# Reading a helical, mostly greasy binding site one mutation at a time

The residue to notice first in this site is a glutamate, an acidic side chain on a helix whose other contact residues are mostly hydrophobic. The target is a phage regulatory CII family protein from Burkholderiales, possibly a single domain of it. The structures below are all models, and every verdict on binding was calculated, not measured at the bench.

Target sequence: MTCRYSETDWRDVLYNSVRACPGNVVDAAAFLTKRRGRSMHAETLRAKLRGVDGDSISLEIAELLTEWMQELHRPDALDWLHAFNARFGLAVAVVADGEGASPQDAVQQLQHKLLQNNVSGGRLAELGLRSIADGKVDGQEADALIAQAMSEVRELLDLAEAVRVASAAKGGAA

Starting binder, 66 residues: DFAFLLRYFDDDEFDEALEAYRRALRRLIRVLRDNDDGDEVKEAFLQFFQAKNRVVSIIISYLAKQ

Backbone model:
């Protein structure tokens, strides 16, 4: 067990994302109270997010917390869902809203995605080289490398989506 | 235990490159889980990055087609 919540367990990822938001678990609990029409105390929500006593966070609550984080424009609002899908060998991309995008905006997004893919590739290579230098790849190192490889798959799919949007914008201009 | 999404382009070369990328990823995951041999891990990473670079190269080619 690590000294901190992992990036591969979707519950740990969700908890980390909620803690990183302005207002932390306190504001999350207030949001849930308002949306559900039922009281949710911050300490109850914290216990559910930590997964203590075999208690678990329901899909309903995870969905509402995701809505809350999206309303706050958190770039990591969907990270728990990616971690959940990765357990089952799935990678998903967010389908971009290509309507109204200018050809120039689409190209800029494509250039950004290309740079992000290079950063992800370097991160995976660095982790891989460190694991080889240790002489053995233990279970936690393997999990971390696989999680990073799945993240790179997602970013490649995002890149392909950015090209699709750019192609549609160009075709619309013609 | 790993699946890609459907075709993004009507392009056989892209589909073949994406399939090679999927196979390289699958091998990389298997080697990471089963093998302490640094040479085999290094080869799996090399094949994975080569397959990724091929896919990215094809994607970049669409920027040049105007």
């Amino acid at each position: 067990m690590t000294c901190r919540y992992s990036e591969t367990d979707w519950r740990d990822v969700l908890y980390n994302s909620v803690r990183a938001c302005p207002g932390n678990v306190v504001d999350a609990a207030a949001f849930l109270t308002k949306r559900r029409g039922r009281s949710m105390h911050a300490e109850t929500l914290r216990a559910k997010l930590r997964g203590v006593d075999g208690d678990s966070i329901s899909l309903e609550i995870a969905e509402l917390l995701t809505e809350w984080m999206q309303e706050l424009h958190r770039p990591d609002a969907l990270d728990w869902l990616h971690a959940f899908n990765a357990r089952f060998g799935l990678a998903v991309a967010v389908v971009a809203d290509g309507e109204g995008a200018s050809p120039q905006d689409a190209v800029q997004q494509l250039q950004h995605k290309l740079l992000q893919n290079n950063v992800s590739g370097g991160r995976l290579a660095e982790l891989g080289l460190r694991s080889i230098a240790d002489g053995k790849v233990d279970g936690q190192e393997a999990d971390a490398l696989i999680a990073q490889a799945m993240s790179e798959v997602r970013e490649l799919l995002d890149l392909a989506e950015a090209v699709r949007v750019a192609s549609a914008a160009k075709g619309g201009a013609a | 235990d790993f699946a890609f999404l459907l075709r993004y382009f009507d392009d056989d070369e892209f589909d073949e490159a994406l399939e090679a990328y999927r196979r390289a990823l699958r091998r990389l995951i298997r080697v990471l889980r089963d093998n302490d041999d640094g040479d085999e891990v290094k080869e799996a990473f090399l094949q994975f990055f080569q397959a990724k670079n091929r896919v990215v190269s094809i994607i970049i080619s669409y920027l040049a087609k105007q």

That glutamate is Glu152. Around it, the target offers Leu124, Leu145, Ile146, Val153, Leu156 and Val163, with a polar patch at Asn117 and Asn118. The starting binder covered the site with two helices and some loop residues. Its Phe45, Phe48 and Phe49 packed against the greasy surface, while its Lys52 formed a salt bridge with Glu152. Each trial below was compared with the best design so far, called the reference.

## Trial 1: Phe4Tyr, Phe9Leu, Phe45Tyr and Phe48Trp

Basically, Phe4Tyr, Phe9Leu, Phe45Tyr and Phe48Trp together pushed predicted binding sharply downward, so the reference stayed as it was. In the binder's loops, Phe4 had packed on target Val153 and Phe9 on Val163. On helix 2, Phe45 had sat against Leu124, Gly128 and Leu145, and Phe48 against Leu124 and Glu152. After the change, the model could no longer place any of the four reliably. Tyrosine's added hydroxyl may have suited the greasy surface poorly, but the trial can't say which mutation did the damage.

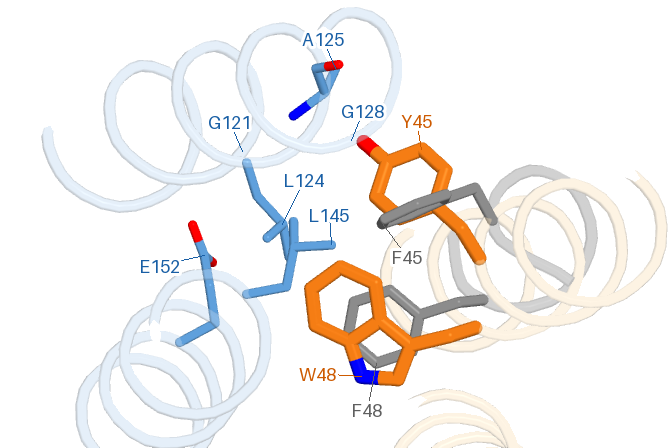
Phe45Tyr and Phe48Trp near target Leu124, Gly128, Leu145 and Glu152, with the old side chains in gray, the new ones in orange and the target's residues in blue. Here and below, any dashes link polar atoms that lie close in one sampled model; only those that persist from model to model count as bonds in the text.

## Trial 2: Phe14Leu

Given Phe14Leu, the variant was expected to roughly equal the reference in binding the target, and it was not carried forward. Position 14, on helix 1, had no steady target contact before or after, which probably explains the flat result. Small shifts occurred elsewhere: the binder's Phe2 moved from Met150 to Leu157, and Leu5 gained Ala160 while Tyr8 lost it.

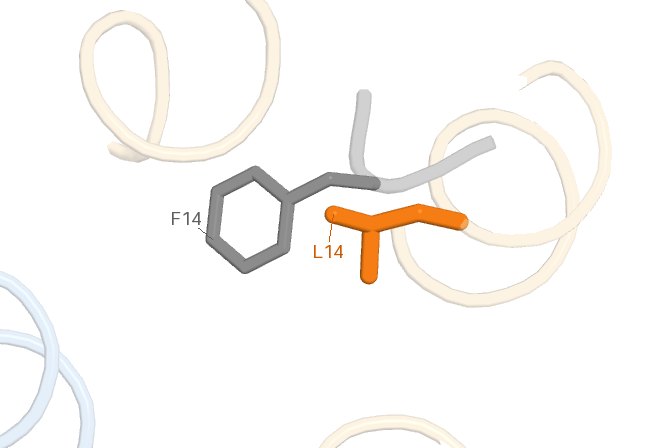
Phe14Leu on the binder's first helix, with no target residue close enough to be drawn.

## Trial 3: Val56Arg

Predicted affinity for the target following Val56Arg, with the starting design as reference, increased, and the mutation was kept. Val56, on helix 2, had made only glancing contact with Leu114, Leu156 and Leu159. Arg56 formed hydrogen bonds with Asn117 and Asn118 and still packed on Leu156. A likely reason is that a long, polar side chain could serve the asparagines where valine could not. The gain outweighed some losses nearby, including the hydrogen bond from Lys52 to the backbone of Asn117.

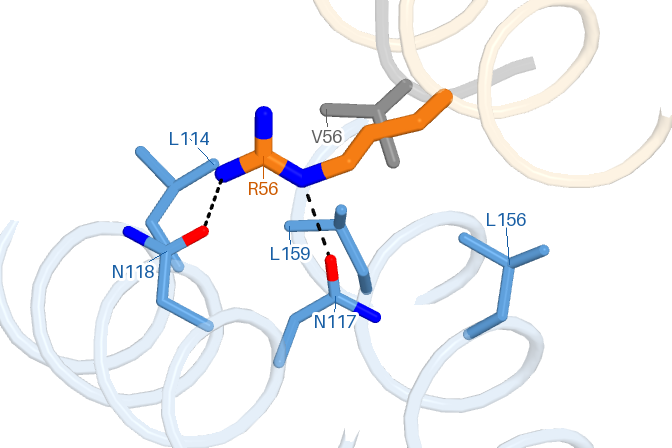
Val56Arg beside target Asn117, Asn118 and Leu156.

## Trial 4: Phe2Ile

Basically, Phe2Ile pushed predicted binding nowhere, and the reference kept its phenylalanine. This loop residue had packed on Met150; as isoleucine it packed on Leu157 instead. One greasy contact replaced another, which may be why little changed. Elsewhere, Tyr62 picked up Leu110 and Gln66 lost Lys170.

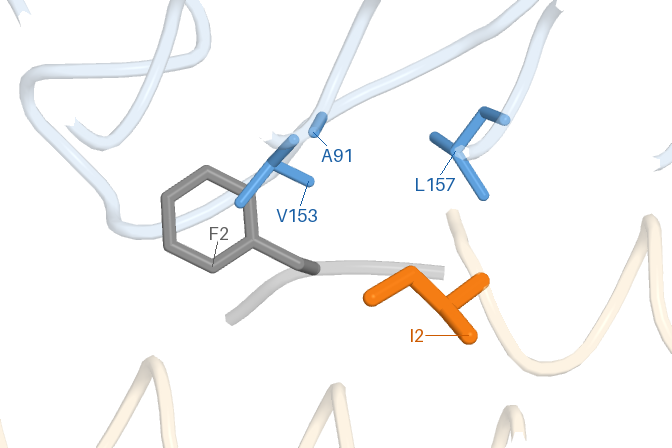
Phe2Ile near target Val153 and Leu157, with the old binder laid onto the new pose.

## Trial 5: Leu63Ile

Given Leu63Ile, the variant was expected to surpass the reference in binding the target, and it became the new reference. Position 63 lies near the end of helix 2. Both leucine and isoleucine packed on Leu110 and Val163, so the list of contacts doesn't explain the gain. The two side chains are the same size but branch differently, and a slightly better fit is possible.

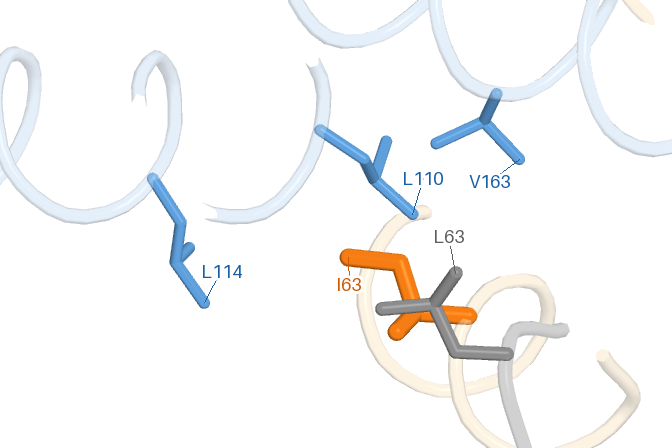
Leu63Ile against target Leu110, Leu114 and Val163.

## Trial 6: Gln66Glu

Predicted affinity for the target following Gln66Glu, with the running best as reference, decreased, and the mutation was dropped. Gln66, in the loop at the binder's end, had packed on Ala166 and used its side chain to hydrogen-bond both the side chain and the backbone of Ser167. Its own backbone also bonded to Lys170. Glu66 kept that backbone bond and packed on Lys170, but lost Ser167. Losing the serine bonds probably cost more than an acid near a lysine returned.

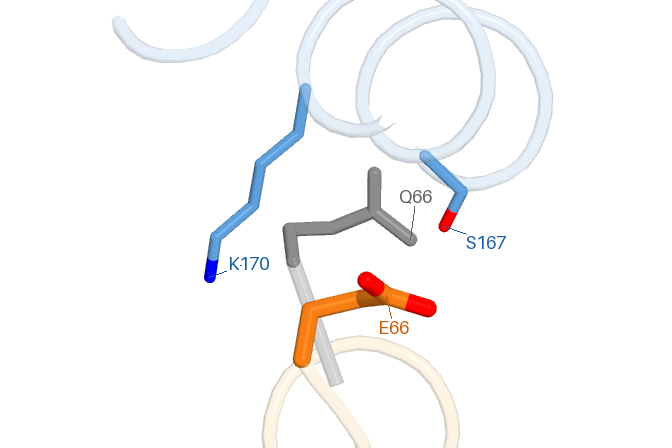
Gln66Glu near target Ser167 and Lys170, with the old binder laid onto the new pose.

## Trial 7: Arg56Glu

Basically, Arg56Glu pushed predicted binding downward, so Arg56 remained in the reference. The glutamate still packed on Leu156 but hydrogen-bonded only Asn117, no longer Asn118. The shorter side chain, with its reversed charge, was probably a poorer partner for the asparagine pair.

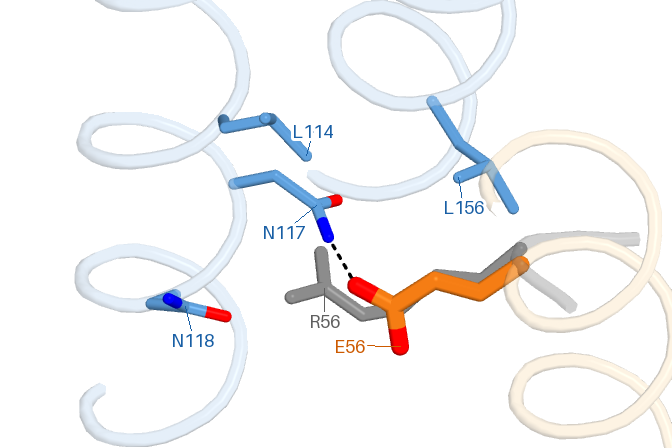
Arg56Glu beside target Asn117, Asn118 and Leu156.

## Trial 8: Phe9Met, Arg33Glu, Lys42Arg and Ile63Val

Given Phe9Met, Arg33Glu, Lys42Arg and Ile63Val, the variant was expected to fall short of the reference in binding the target, and none was kept. Met9 held Val163 but lost Arg164. On helix 1, Arg33 had hydrogen-bonded the backbone of Arg87 and packed on Ile146; Glu33 only grazed Ile146. Arg42 packed on Ile132 just as Lys42 had, and Val63 swapped Val163 for Gln111 while keeping Leu110. The binder also shifted, and Tyr8 lost Leu157, Ala160 and Glu161. With four mutations and a moved pose, no single culprit can be named.

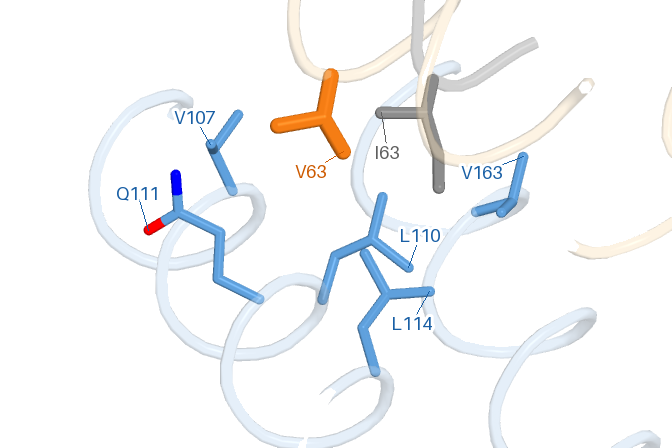
Ile63Val near target Leu110, Gln111 and Val163.

## Trial 9: Ile60Gly

Predicted affinity for the target following Ile60Gly, with the running best as reference, decreased sharply, and the mutation was rejected. Ile60, on helix 2, had merely brushed Leu114, and Gly60 touched nothing. So small a lost contact hardly accounts for so large a drop. Glycine makes helices more flexible, which is a plausible cause. Neighbors moved too: Arg56 and Ile59 both lost Leu156.

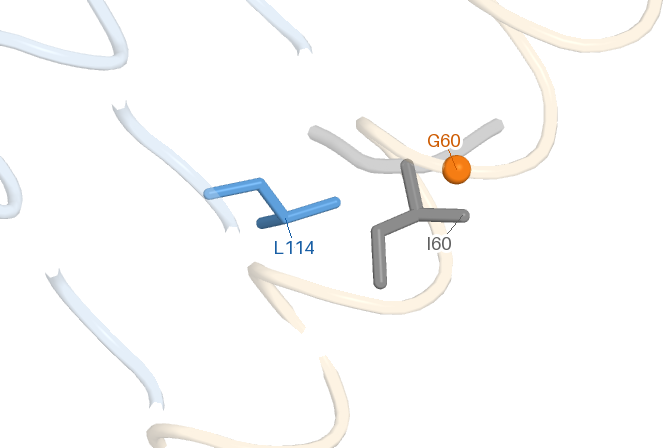
Ile60Gly next to target Leu114.

## Trial 10: Leu25Ile

Basically, Leu25Ile pushed predicted binding sharply downward, and Leu25 stayed in the reference. On helix 1, Leu25 had packed on Met150 and Val153; Ile25 kept only Val153. Phe48 lost Ala149 and Val153 as well. The differently branched side chain probably fitted this spot less well, although the size of the drop exceeds what one lost neighbor would suggest.

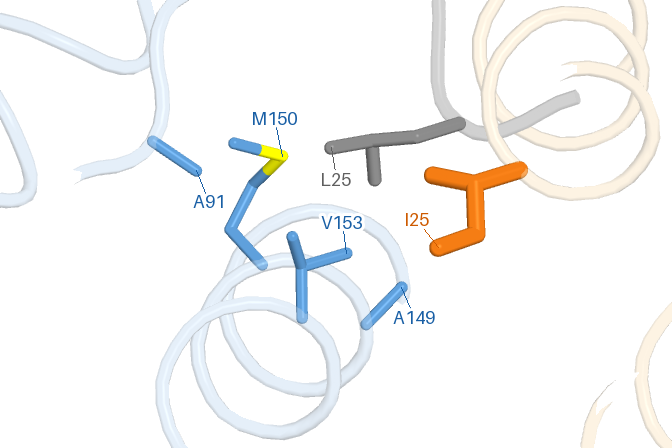
Leu25Ile near target Ala149, Met150 and Val153.

## Trial 11: Arg56Gln

Given Arg56Gln, the variant was expected to fall short of the reference in binding the target, so Arg56 was retained again. Gln56 kept hydrogen bonds to both Asn117 and Asn118, but packed on Leu114 rather than Leu156. The asparagine bonds alone were therefore not enough. Arginine's extra length and charge may matter, though the binder also shifted, and Leu25 lost Met150.

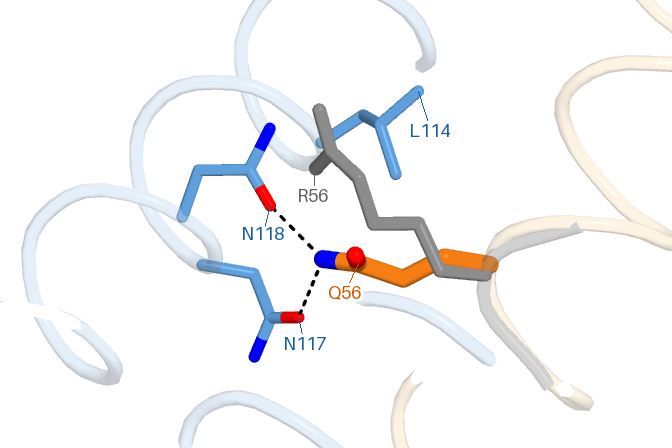
Arg56Gln near target Leu114, Asn117 and Asn118, with the old binder laid onto the new pose.

## Trial 12: Lys52Arg

Predicted affinity for the target following Lys52Arg, with the running best as reference, increased, and the mutation was carried forward. Lys52, on helix 2, had packed on Glu152 and formed a salt bridge with it. Arg52 kept both, then added packing on Leu156 and hydrogen bonds to the side chain and backbone of Asn117. Arginine carries the same charge but can form more hydrogen bonds, a likely reason for the gain.

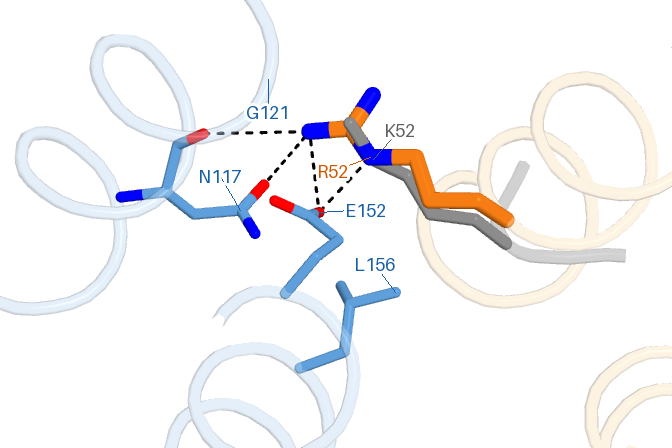
Lys52Arg beside target Asn117, Glu152 and Leu156.

## Trial 13: Tyr62Phe

Basically, Tyr62Phe pushed predicted binding sharply downward, and the reference kept its tyrosine. Tyr62, on helix 2, had only skimmed Val163, whereas Phe62 packed on Leu110. That looks like a gain, so the local contacts don't explain the result. Farther away, Tyr8 lost Leu157 and Glu161, and Phe9 lost Ala160.

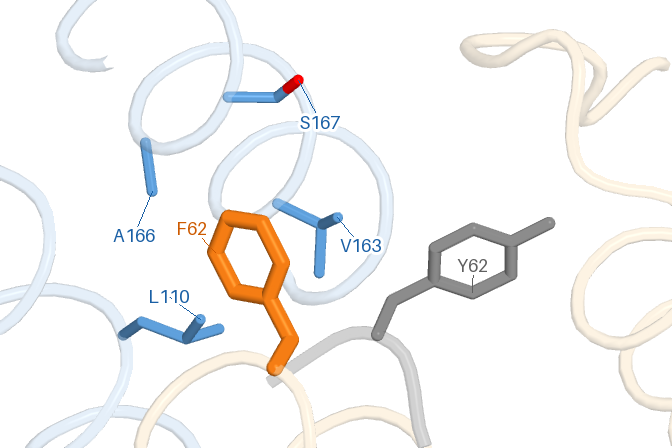
Tyr62Phe near target Leu110 and Val163.

## Trial 14: Phe49Met

Given Phe49Met, the variant was expected to about equal the reference in binding the target, and it was not adopted. On helix 2, Phe49 had packed on Leu124 and Ala125; Met49 kept Leu124 alone. Both side chains are large and hydrophobic, which may be why the swap was tolerated.

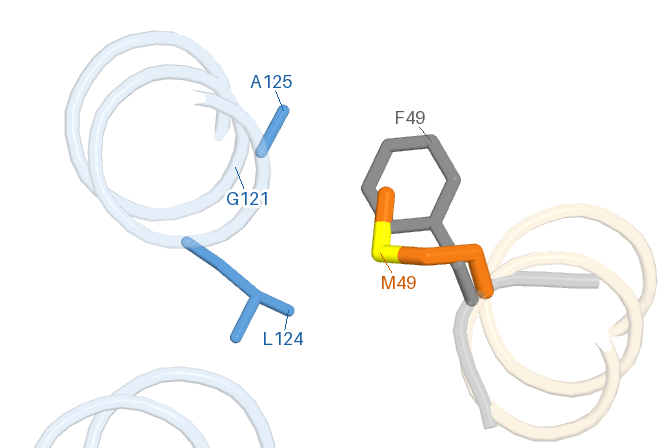
Phe49Met against target Leu124 and Ala125.

## Trial 15: Asp1Asn

Predicted affinity for the target following Asp1Asn, with the running best as reference, was more or less maintained, and Asp1 stayed. The first loop residue had shared a backbone-to-backbone hydrogen bond with Gly89. Asn1 lost it and just grazed Leu90, so that bond probably contributed little.

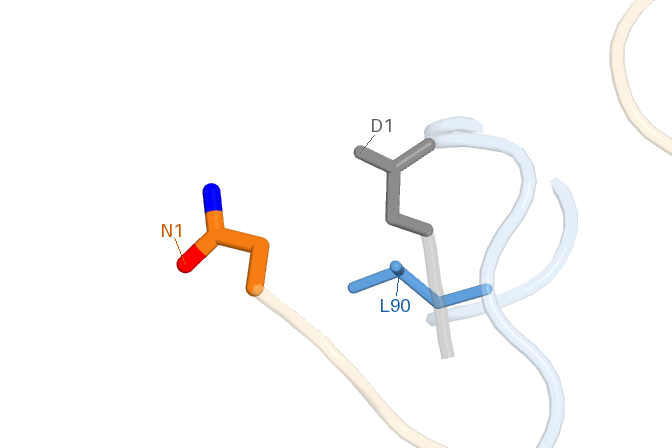
Asp1Asn near target Leu90, with the old binder laid onto the new pose.

## Trial 16: Asn35Phe

Basically, Asn35Phe pushed predicted binding nowhere, and it was left out of the reference. Asn35, in a loop, had no steady target contact, while Phe35 packed on Gly139. Glycine has no side chain to pack against, so the new contact was probably weak.

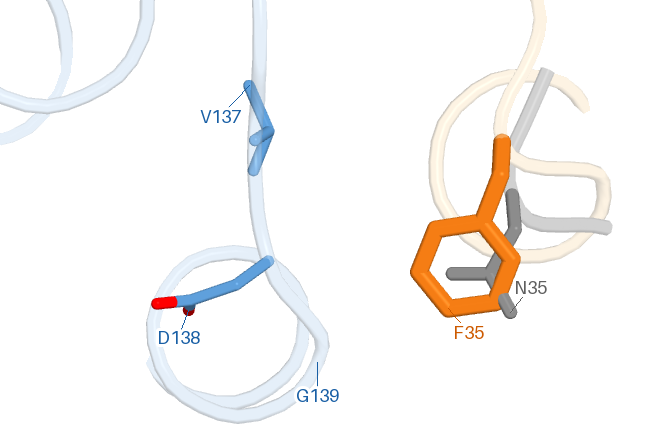
Asn35Phe near target Val137, Asp138 and Gly139.

## Trial 17: Leu6Lys, Tyr21Leu, Lys42Ala and Ile60Glu

Given Leu6Lys, Tyr21Leu, Lys42Ala and Ile60Glu, the variant was expected to surpass the reference in binding the target, and all four were kept. In the loop, Leu6 had packed on Arg164; Lys6 formed a salt bridge with Glu161, despite sitting near the like-charged Arg164. On helix 1, Leu21 kept Val153 but lost Leu156 and the hydrogen bonds to the backbones of Glu152 and Val153. Ala42 still packed on Ile132, and Glu60 gave up Leu114. The new salt bridge may have helped, but the mutations were never separated.

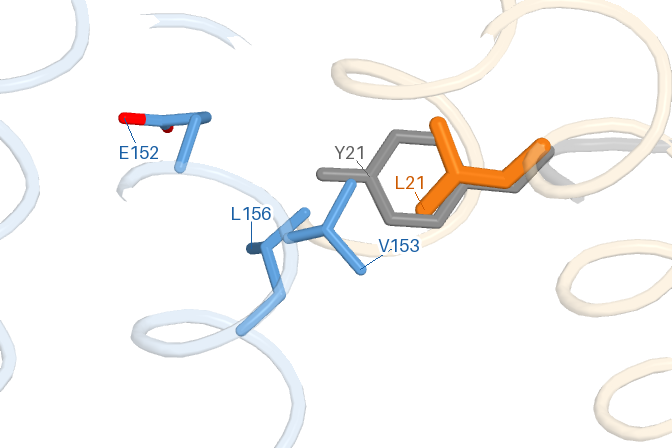
Tyr21Leu near target Glu152, Val153 and Leu156.

## The final design

The product of Trial 17 was the best design overall, predicted to bind far better than the start. It carries Leu6Lys, Tyr21Leu, Lys42Ala, Lys52Arg, Val56Arg, Ile60Glu and Leu63Ile.

Final binder: DFAFLKRYFDDDEFDEALEALRRALRRLIRVLRDNDDGDEVAEAFLQFFQARNRVRSIIESYIAKQ

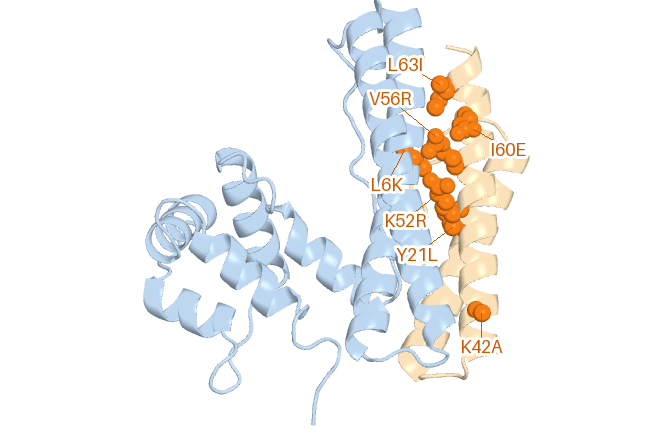
The whole final complex, with the target in pale blue, the binder in pale orange and the side chains that differ from the start as orange spheres.

## What this target wants from a binder

The predictions favor a hydrophobic core flanked by well-placed arginines. Position 52 wants a positive charge for Glu152, and arginine was preferred to lysine. Position 56 also wants arginine, which beat valine, glutamate and glutamine; in the final model it reaches Asn117 and Asn118 while packing on Leu114 and Leu156.

Greasy side chains should cover the rest. Leu25 is favored over isoleucine, while position 63 prefers isoleucine to leucine; valine there was tried only in a losing group. Position 49 accepts phenylalanine or methionine. Phe45 and Phe48 fill the surface around Leu124, but their replacements were tested only alongside others, so their individual importance is unproven.

At the edges, Gln66 is worth keeping for Ser167, and Tyr62 for reasons the contacts don't reveal. Lys6 opposite Glu161 is promising but was not isolated. Glycine at position 60 is best avoided, whereas glutamate there was accepted within a winning group. Changes at positions 1, 2, 14 and 35 made little predicted difference, so effort is better spent on the two helices.